# A nanobody against a bacterial DUF6922 domain-containing protein

The starting design is a 114-residue nanobody (VHH) that sits against a largely helical surface of a bacterial DUF6922 domain-containing protein. All structures and changes in binding described here are computed predictions, not measurements.

Target sequence, possibly one domain of the protein: MKHLFWDYEWNSVMKNLNSYFVISRVLELGNKEDFKILRSVVKDESIINFLKSEKAQRFLSKQSLNFWKIYYGIEK

Starting nanobody: QVQLVETGGGLVQPGGSLRLSCTASGFISSDDDRTWYRQAPGKQRELVAVIRDEDGKANYTDSVRGRFTISRDNTKNMVYLQMNSLKPEDTAVYYCNVFGSSSWGQGTQVTVSS

Predicted complex (target, then binder):
């Protein structure tokens, strides 16, 4: 998933893996392997909390937000 | 490189039923989540249903919950979408896919009209 953070220094990204920024980049731009890596270091609860937060609309496209809410069974 | 073939579409009256099938070939023997999408004319493709490999749970977009059922047969690499109580707003081309794939089949047309 390093390729998703072309605009940031990788060691800084590594220190903030639970952040809404890192979660959102993986959910918006990541492939299957990126998602597996994210889940190895971030609990699903944290991802679900991000998706439920008011900030998710700022970080994710409408299409991605809709996909991930359905994926996790989050009701609108 | 996955190849996807959707079948089972057709013309049906409101309240009718259809069962869509998804045949997948190529690199798909892995334990991947399976999806159905649809695209109505002039609209973006939208997720309809997902069945998760991890726990086998199925989740649906609100407009089809209770009417559509996604299922799969891993022994045949098949995914199904049972569509009941069809409405005109369900008219679309339906596509199956595998989570993380950017490859799409031709889809199967579902038309719900009196």
């Amino acid at each position: 998933m390093k390729h998703l953070f072309w605009d940031y220094e990788w060691n800084s990204v590594m220190k903030n893996l639970n952040s809404y920024f890192v979660i959102s980049r993986v959910l918006e731009l990541g492939n299957k392997e990126d998602f597996k890596i994210l889940r190895s270091v971030v609990k699903d609860e944290s991802i679900i909390n991000f998706l439920k937060s008011e900030k998710a609309q700022r970080f994710l496209s409408k299409q991605s937000l809709n996909f991930w809410k359905i994926y996790y069974g989050i009701e609108k | 490189q996955v190849q996807l073939v959707e079948t089972g579409g057709g013309l049906v009256q409101p309240g009718g039923s259809l069962r869509l099938s998804c045949t997948a070939s190529g690199f798909i023997s892995s334990d991947d989540d399976r999806t159905w999408y649809r695209q109505a004319p002039g609209k973006q493709r939208e997720l309809v249903a997902v069945i998760r490999d991890e726990d086998g749970k199925a989740n649906y977009t609100d407009s089809v919950r209770g009417r559509f059922t996604i299922s799969r047969d891993n022994t045949k690499n098949m995914v199904y979408l049972q569509m009941n109580s069809l409405k005109p707003e369900d008219t679309a081309v339906y596509y199956c896919n595998v989570f993380g794939s950017s490859s799409w089949g031709q889809g199967t047309q579902v038309t719900v009209s009196s």

Numbering runs sequentially along each chain and follows no antibody scheme. All substitutions are in the binder.

In CDR3, Phe99 rests against target Lys32, Phe35, Phe67 and Trp68. In CDR2, Val50 covers target Ile70 and Tyr71, while Asn59 touches target Ile70 and Gly73 and hydrogen-bonds to the Tyr71 backbone. Binder Arg52 also lies against that tyrosine, close to the like charge of target Arg39. Binder Glu54 forms a salt bridge with that arginine but sits near target Asp44.

In CDR1, Asp32 pairs with target Lys32, and Asp33 both touches and hydrogen-bonds to target Tyr71. From the framework, Leu47 meets target Phe67 and Ile70, and Gln44 hydrogen-bonds to target Gln63.

Each variant is made from, and compared with, the best design so far, called the incumbent.

## p.Phe99Asp

With p.Phe99Asp, the nanobody is predicted to bind more weakly. No reliable pose emerges, but a short, charged side chain is probably a poor replacement for a ring lying among target Phe35, Phe67 and Trp68. The starting design remains the incumbent.

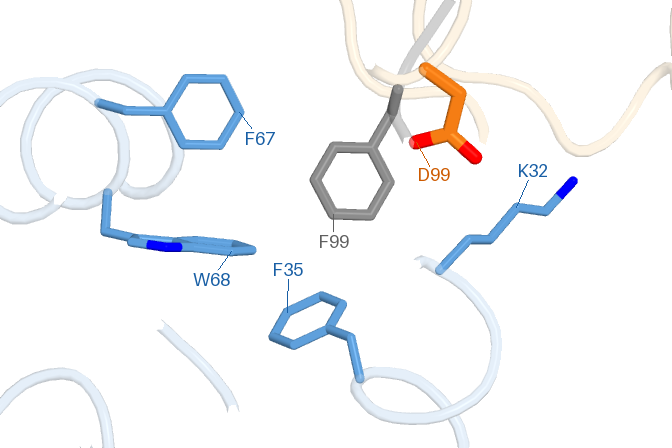
The p.Phe99Asp site, with the old side chain in gray, the new one in orange, and target Lys32, Phe35, Phe67 and Trp68 in blue. Each close-up shows one of several predicted models, with close polar atoms joined by dashes; some don't hold up in repeat predictions, and the text doesn't count them.

## p.Asp31Ser

The CDR1 substitution p.Asp31Ser leaves predicted affinity essentially unchanged. Neither residue keeps a steady contact with the target, so the charge appears dispensable here. The variant is not adopted.

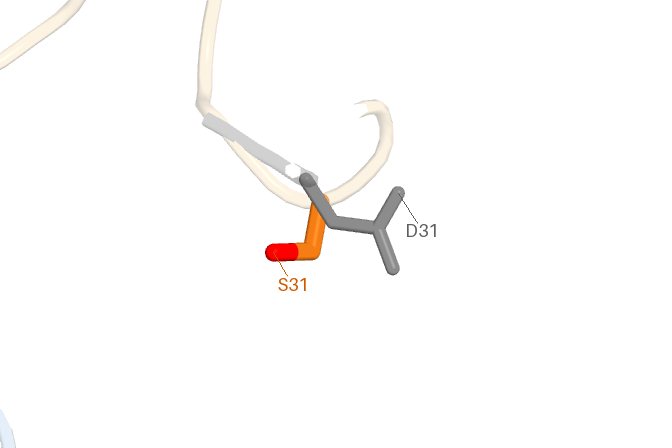
The p.Asp31Ser site, with no target residue near enough to draw.

## p.Val50Lys and p.Phe99Asp

Combining p.Val50Lys with p.Phe99Asp lowers predicted affinity sharply. The variant cannot be placed with confidence and is dropped. Since p.Phe99Asp alone costs less, the lysine probably adds harm by bringing a long, charged chain to target Ile70 and Tyr71.

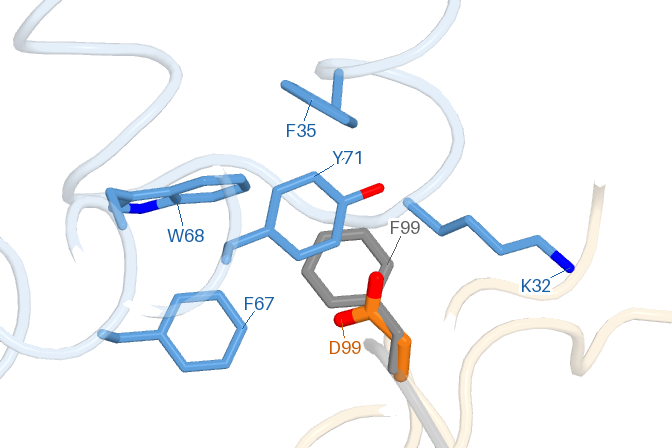
p.Phe99Asp overlaid on the incumbent's pose, with target Lys32, Phe35, Phe67, Trp68 and Tyr71.

## p.Phe99Tyr

The substitution p.Phe99Tyr is computed to be unfavorable. Tyrosine keeps the ring and adds only a hydroxyl, which may lack room or a hydrogen-bond partner among the target's aromatic residues. The pose is too uncertain to confirm this, and Phe99 stays.

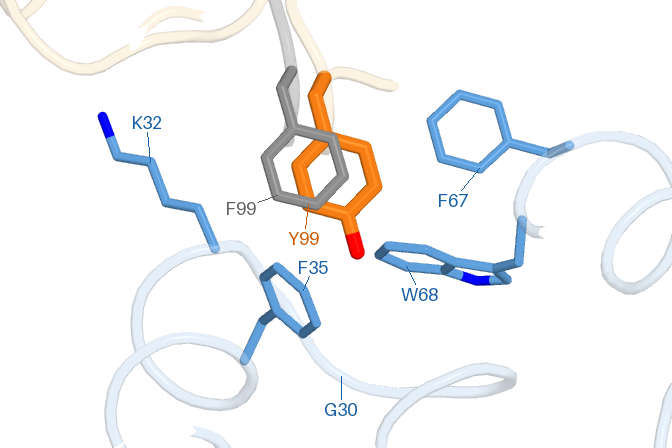
p.Phe99Tyr beside target Gly30, Lys32, Phe35, Phe67 and Trp68.

## p.Arg52Pro and p.Phe99Leu

Predicted affinity decreases with p.Arg52Pro and p.Phe99Leu together. Proline constrains the backbone and lacks arginine's reach toward target Tyr71, while leucine offers the target's aromatic cluster no flat face. Either could be responsible, and the new contacts are unresolved. Neither is kept.

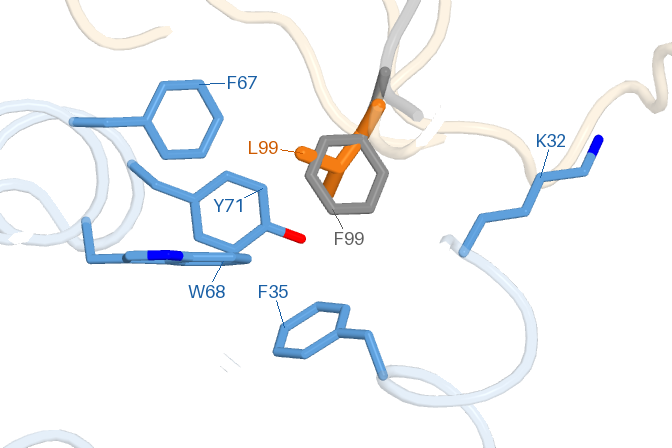
p.Phe99Leu with target Lys32, Phe35, Phe67, Trp68 and Tyr71.

## p.Arg52Lys and p.Phe99Thr

The variant carrying p.Arg52Lys and p.Phe99Thr is predicted to bind much more weakly. It has no dependable pose and is discarded. Lysine preserves the charge at position 52, whereas small, polar threonine gives up most of the surface facing target Phe67 and Trp68. The latter is the larger chemical change, though their effects are not separated.

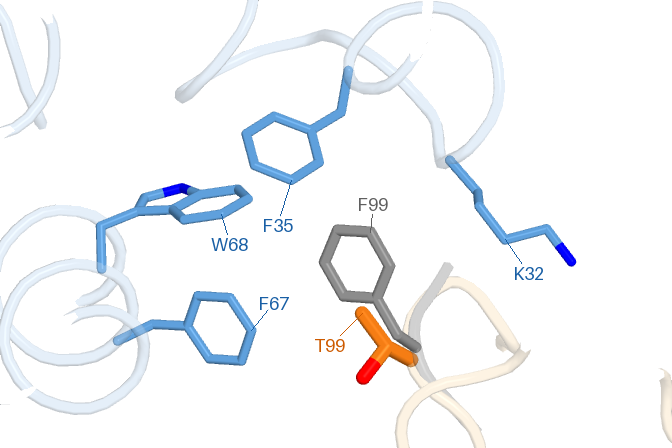
p.Phe99Thr among target Lys32, Phe35, Phe67 and Trp68.

## p.Ser30Asp and p.Arg52Pro

The predicted effect of p.Ser30Asp with p.Arg52Pro is negative. Binder Ser30 has no lasting contact to lose, while Arg52 leans on target Tyr71. Proline might remove that support, but the pose is uncertain and an effect on CDR1 cannot be excluded. The incumbent stands.

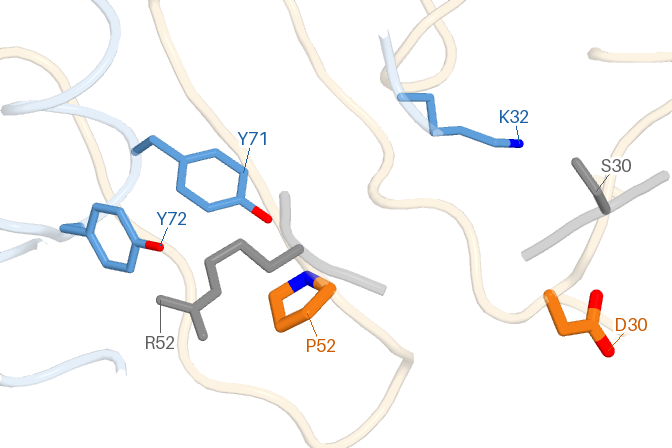
p.Arg52Pro and p.Ser30Asp with target Lys32, Tyr71 and Tyr72.

## p.Val50Ile and p.Asn59Tyr

Together, p.Val50Ile and p.Asn59Tyr are computed to be strongly unfavorable. Both enlarge side chains that already touch target Ile70, and tyrosine removes the amide suited to bonding with the target backbone. Crowding is plausible, although no trustworthy pose shows it. The pair is rejected.

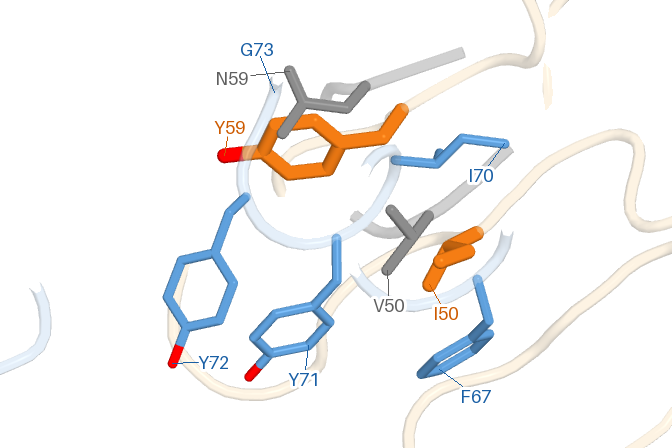
p.Asn59Tyr and p.Val50Ile beside target Phe67, Ile70, Tyr71, Tyr72 and Gly73.

## p.Arg52Tyr and p.Phe99Leu

With p.Arg52Tyr and p.Phe99Leu, predicted affinity is lower. The placement is unclear, and the variant is set aside. Leucine at position 99 now accompanies a loss with two different partners, which fits a need for the ring against target Phe67 and Trp68, although both variants also lack Arg52.

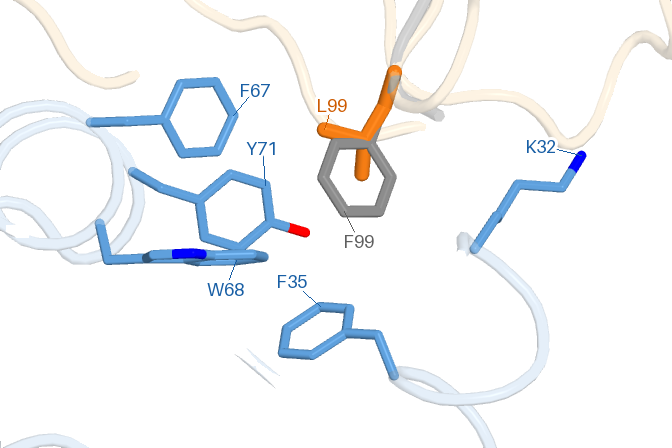
p.Phe99Leu near target Lys32, Phe35, Phe67, Trp68 and Tyr71.

## p.Asp33Asn and p.Asn59Asp

Pairing p.Asp33Asn with p.Asn59Asp greatly decreases predicted affinity. Both original residues hydrogen-bond to target Tyr71, and the replacements keep their shapes while changing charge and bonding ability. An aspartate side chain, for example, cannot normally donate a hydrogen bond. The new geometry is unsettled and neither change is isolated, so both are left behind without a firm explanation.

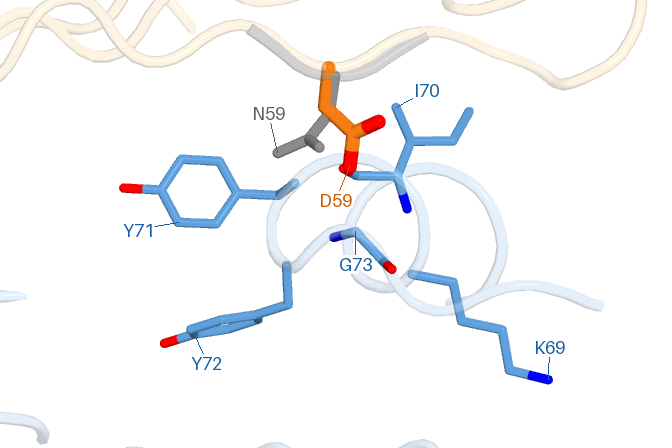
p.Asn59Asp overlaid on the incumbent's pose, with target Lys69 through Gly73.

## p.Asn59Ser

On its own, p.Asn59Ser has a negative predicted effect. Serine can form hydrogen bonds, but may be too short to reach the target Tyr71 backbone while also touching Ile70 and Gly73. Its contacts cannot be assigned reliably, and Asn59 is retained.

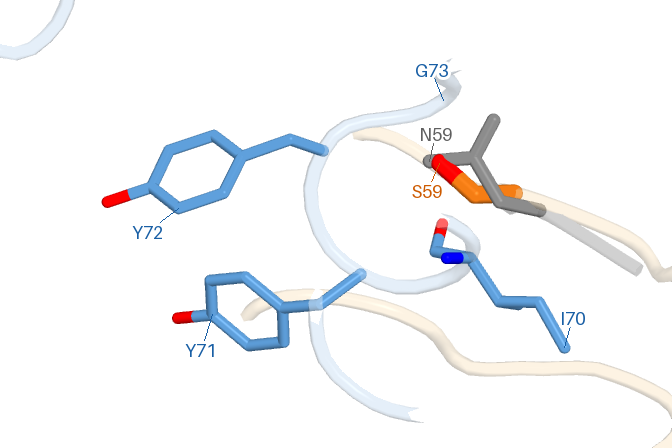
p.Asn59Ser next to target Ile70, Tyr71, Tyr72 and Gly73.

## p.Val50Ala

The p.Val50Ala variant is predicted to bind far more weakly. It yields no convincing pose, but removing two methyl groups probably leaves a gap over target Ile70 and Tyr71. So large a loss from so small a change suggests that Val50, which stays, is central to the fit.

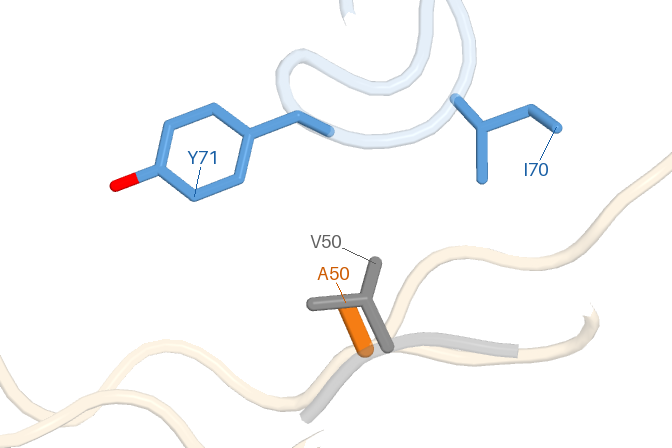
p.Val50Ala facing target Ile70 and Tyr71.

## p.Glu54Ser

Predicted affinity is about the same with p.Glu54Ser. Serine makes no persistent contact, giving up the salt bridge to target Arg39 along with the like-charge approach to target Asp44. Binder Arg52 gains a hydrogen bond to the target Tyr71 backbone. These changes may roughly cancel, and the incumbent is unchanged.

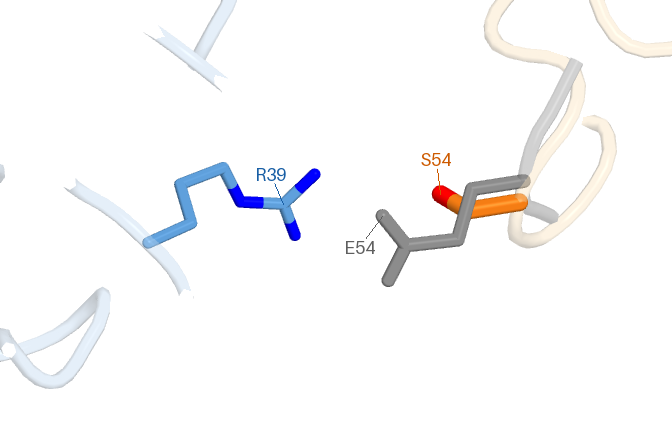
p.Glu54Ser with target Arg39.

## p.Ser30Tyr

In CDR1, p.Ser30Tyr is computed to be unfavorable. Neither side chain engages the target consistently, so the contacts do not explain the loss. Ser30 remains.

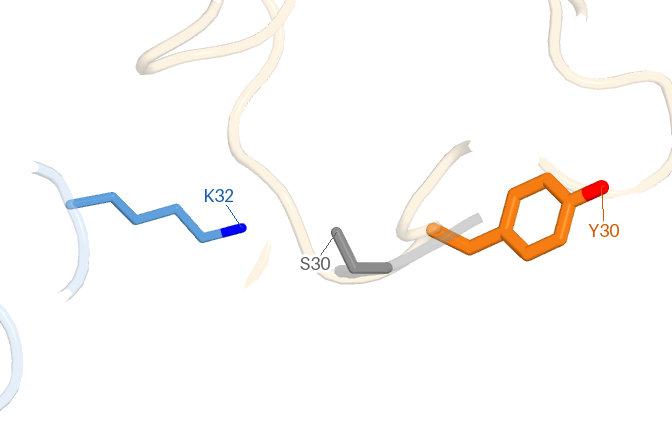
p.Ser30Tyr with target Lys32.

## p.Asn59Ile

Predicted affinity falls steeply with p.Asn59Ile. No pose is well defined, but a branched, nonpolar side chain cannot hydrogen-bond to the target Tyr71 backbone. Together with the serine result, this suggests that both reach and polarity matter, and asparagine is again kept.

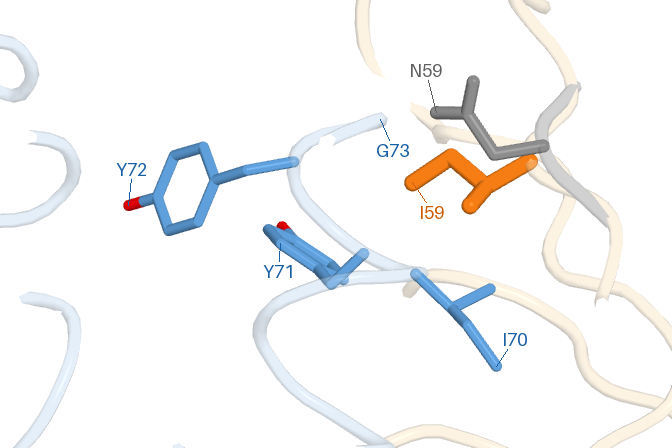
p.Asn59Ile overlaid on the incumbent's pose, with target Ile70 through Gly73.

## p.Val50Phe and p.Phe99Leu

The predicted effect of p.Val50Phe with p.Phe99Leu is strongly negative. Both positions remain hydrophobic, yet the complex cannot be modelled confidently. Phenylalanine may overfill the space at target Ile70 and Tyr71, while leucine may underfill the aromatic cluster. The starting design is still the incumbent.

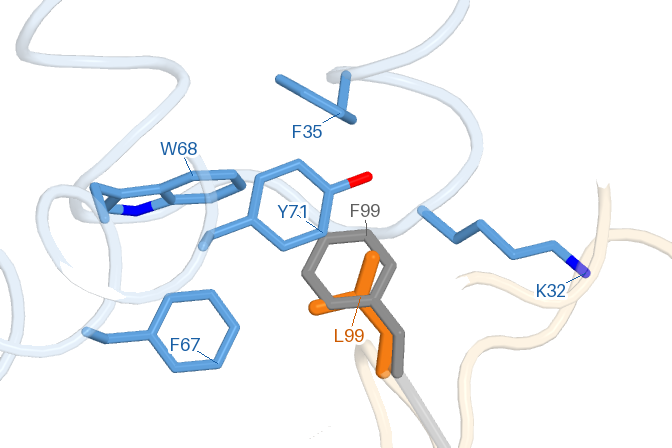
p.Phe99Leu overlaid on the incumbent's pose, with target Lys32, Phe35, Phe67, Trp68 and Tyr71.

## p.Asp31Ser and p.Glu54Phe

The variant carrying p.Asp31Ser and p.Glu54Phe is predicted to bind more tightly, and becomes the incumbent. In place of the salt bridge, binder Phe54 lies against target Arg39 and Tyr71, and it brings no negative charge near target Asp44. Binder Ser31 grazes target Lys36, where aspartate has no steady contact. Elsewhere, binder Arg52 gains a hydrogen bond to the target Tyr71 backbone, Gln44 loses its bond to target Gln63, and Asn59 loses contact with target Ile70.

Because p.Asp31Ser alone is neutral, phenylalanine is the likelier source of the gain, though the two may cooperate. The neutral p.Glu54Ser also removes the charge and gains the Arg52 bond, which points to ring packing as the difference.

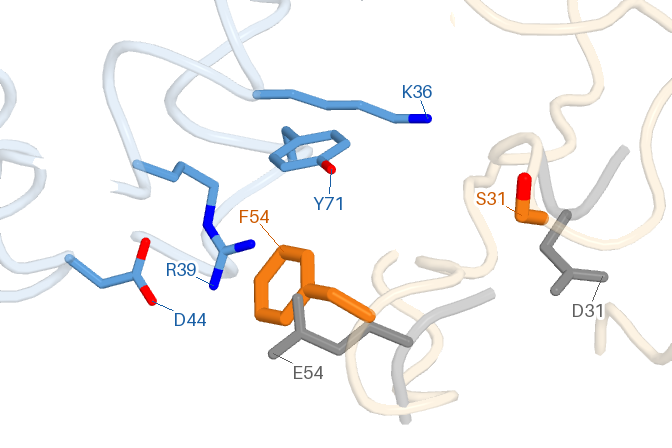
p.Glu54Phe and p.Asp31Ser with target Lys36, Arg39, Asp44 and Tyr71.

## p.Asp53Ser

Adding p.Asp53Ser in CDR2 increases predicted affinity, and the substitution is carried forward. Position 53 has no stable target contact before or after. However, binder Phe27 now meets target Lys32, Ser31 hydrogen-bonds to target Lys36, and Asn59 regains target Ile70. The benefit therefore seems indirect, perhaps arising from how the loops settle.

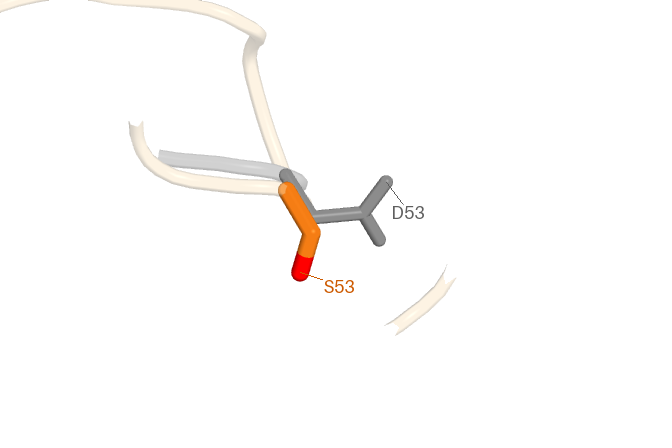
The p.Asp53Ser site, with no target residue close enough to show.

## p.Ile28Val

The CDR1 substitution p.Ile28Val makes no appreciable difference to predicted affinity. Neither side chain stays in contact with the target, so the missing methyl group seems to matter little. The incumbent keeps Ile28.

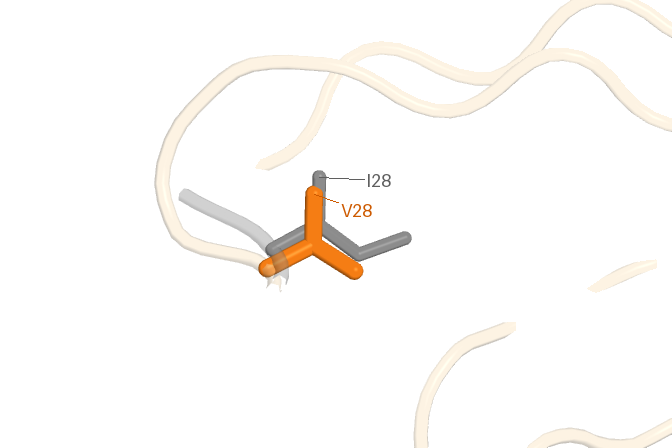
The p.Ile28Val site, with no target residue within drawing range.

## The final design: p.Asp31Ser, p.Asp53Ser and p.Glu54Phe

The best design overall is: QVQLVETGGGLVQPGGSLRLSCTASGFISSSDDRTWYRQAPGKQRELVAVIRSFDGKANYTDSVRGRFTISRDNTKNMVYLQMNSLKPEDTAVYYCNVFGSSSWGQGTQVTVSS

It is predicted to bind much more tightly than the starting design, and its interface is modelled with moderate confidence.

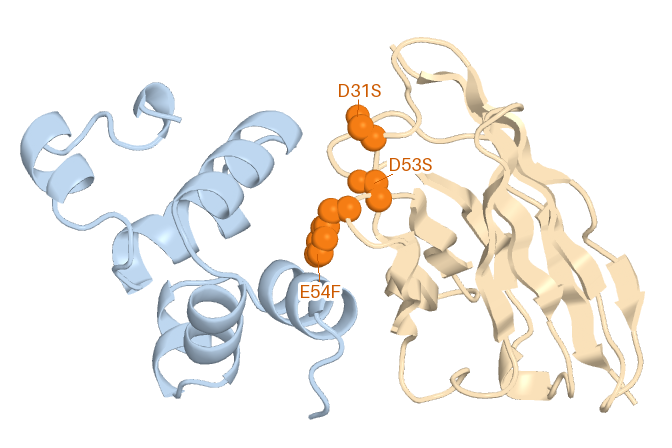
The whole final complex, with the target in pale blue, the binder in pale orange, and the side chains from p.Asp31Ser, p.Asp53Ser and p.Glu54Phe as orange spheres.

## What this target wants from a binder

The predictions favor a closely fitted hydrophobic center, with phenylalanine at binder position 99 against target Lys32, Phe67 and Trp68, and valine at 50 over target Ile70 and Tyr71. Beside it, they favor asparagine at 59 bonding to the target backbone, and an aromatic ring at 54 against target Arg39 and Tyr71. Serine is preferred to aspartate at 53, and serine at 31 can bond to target Lys36.

Binder Phe27, Asp32 and Leu47 also make contacts but are untested. Asp33 and Arg52 both engage target Tyr71 and seem worth keeping, although they are varied only in paired substitutions.

The predictions argue against charge or added polarity at 99, shrinking Val50, replacing Asn59, and tyrosine at 30. Paired substitutions also cast doubt on extra bulk or charge at 50.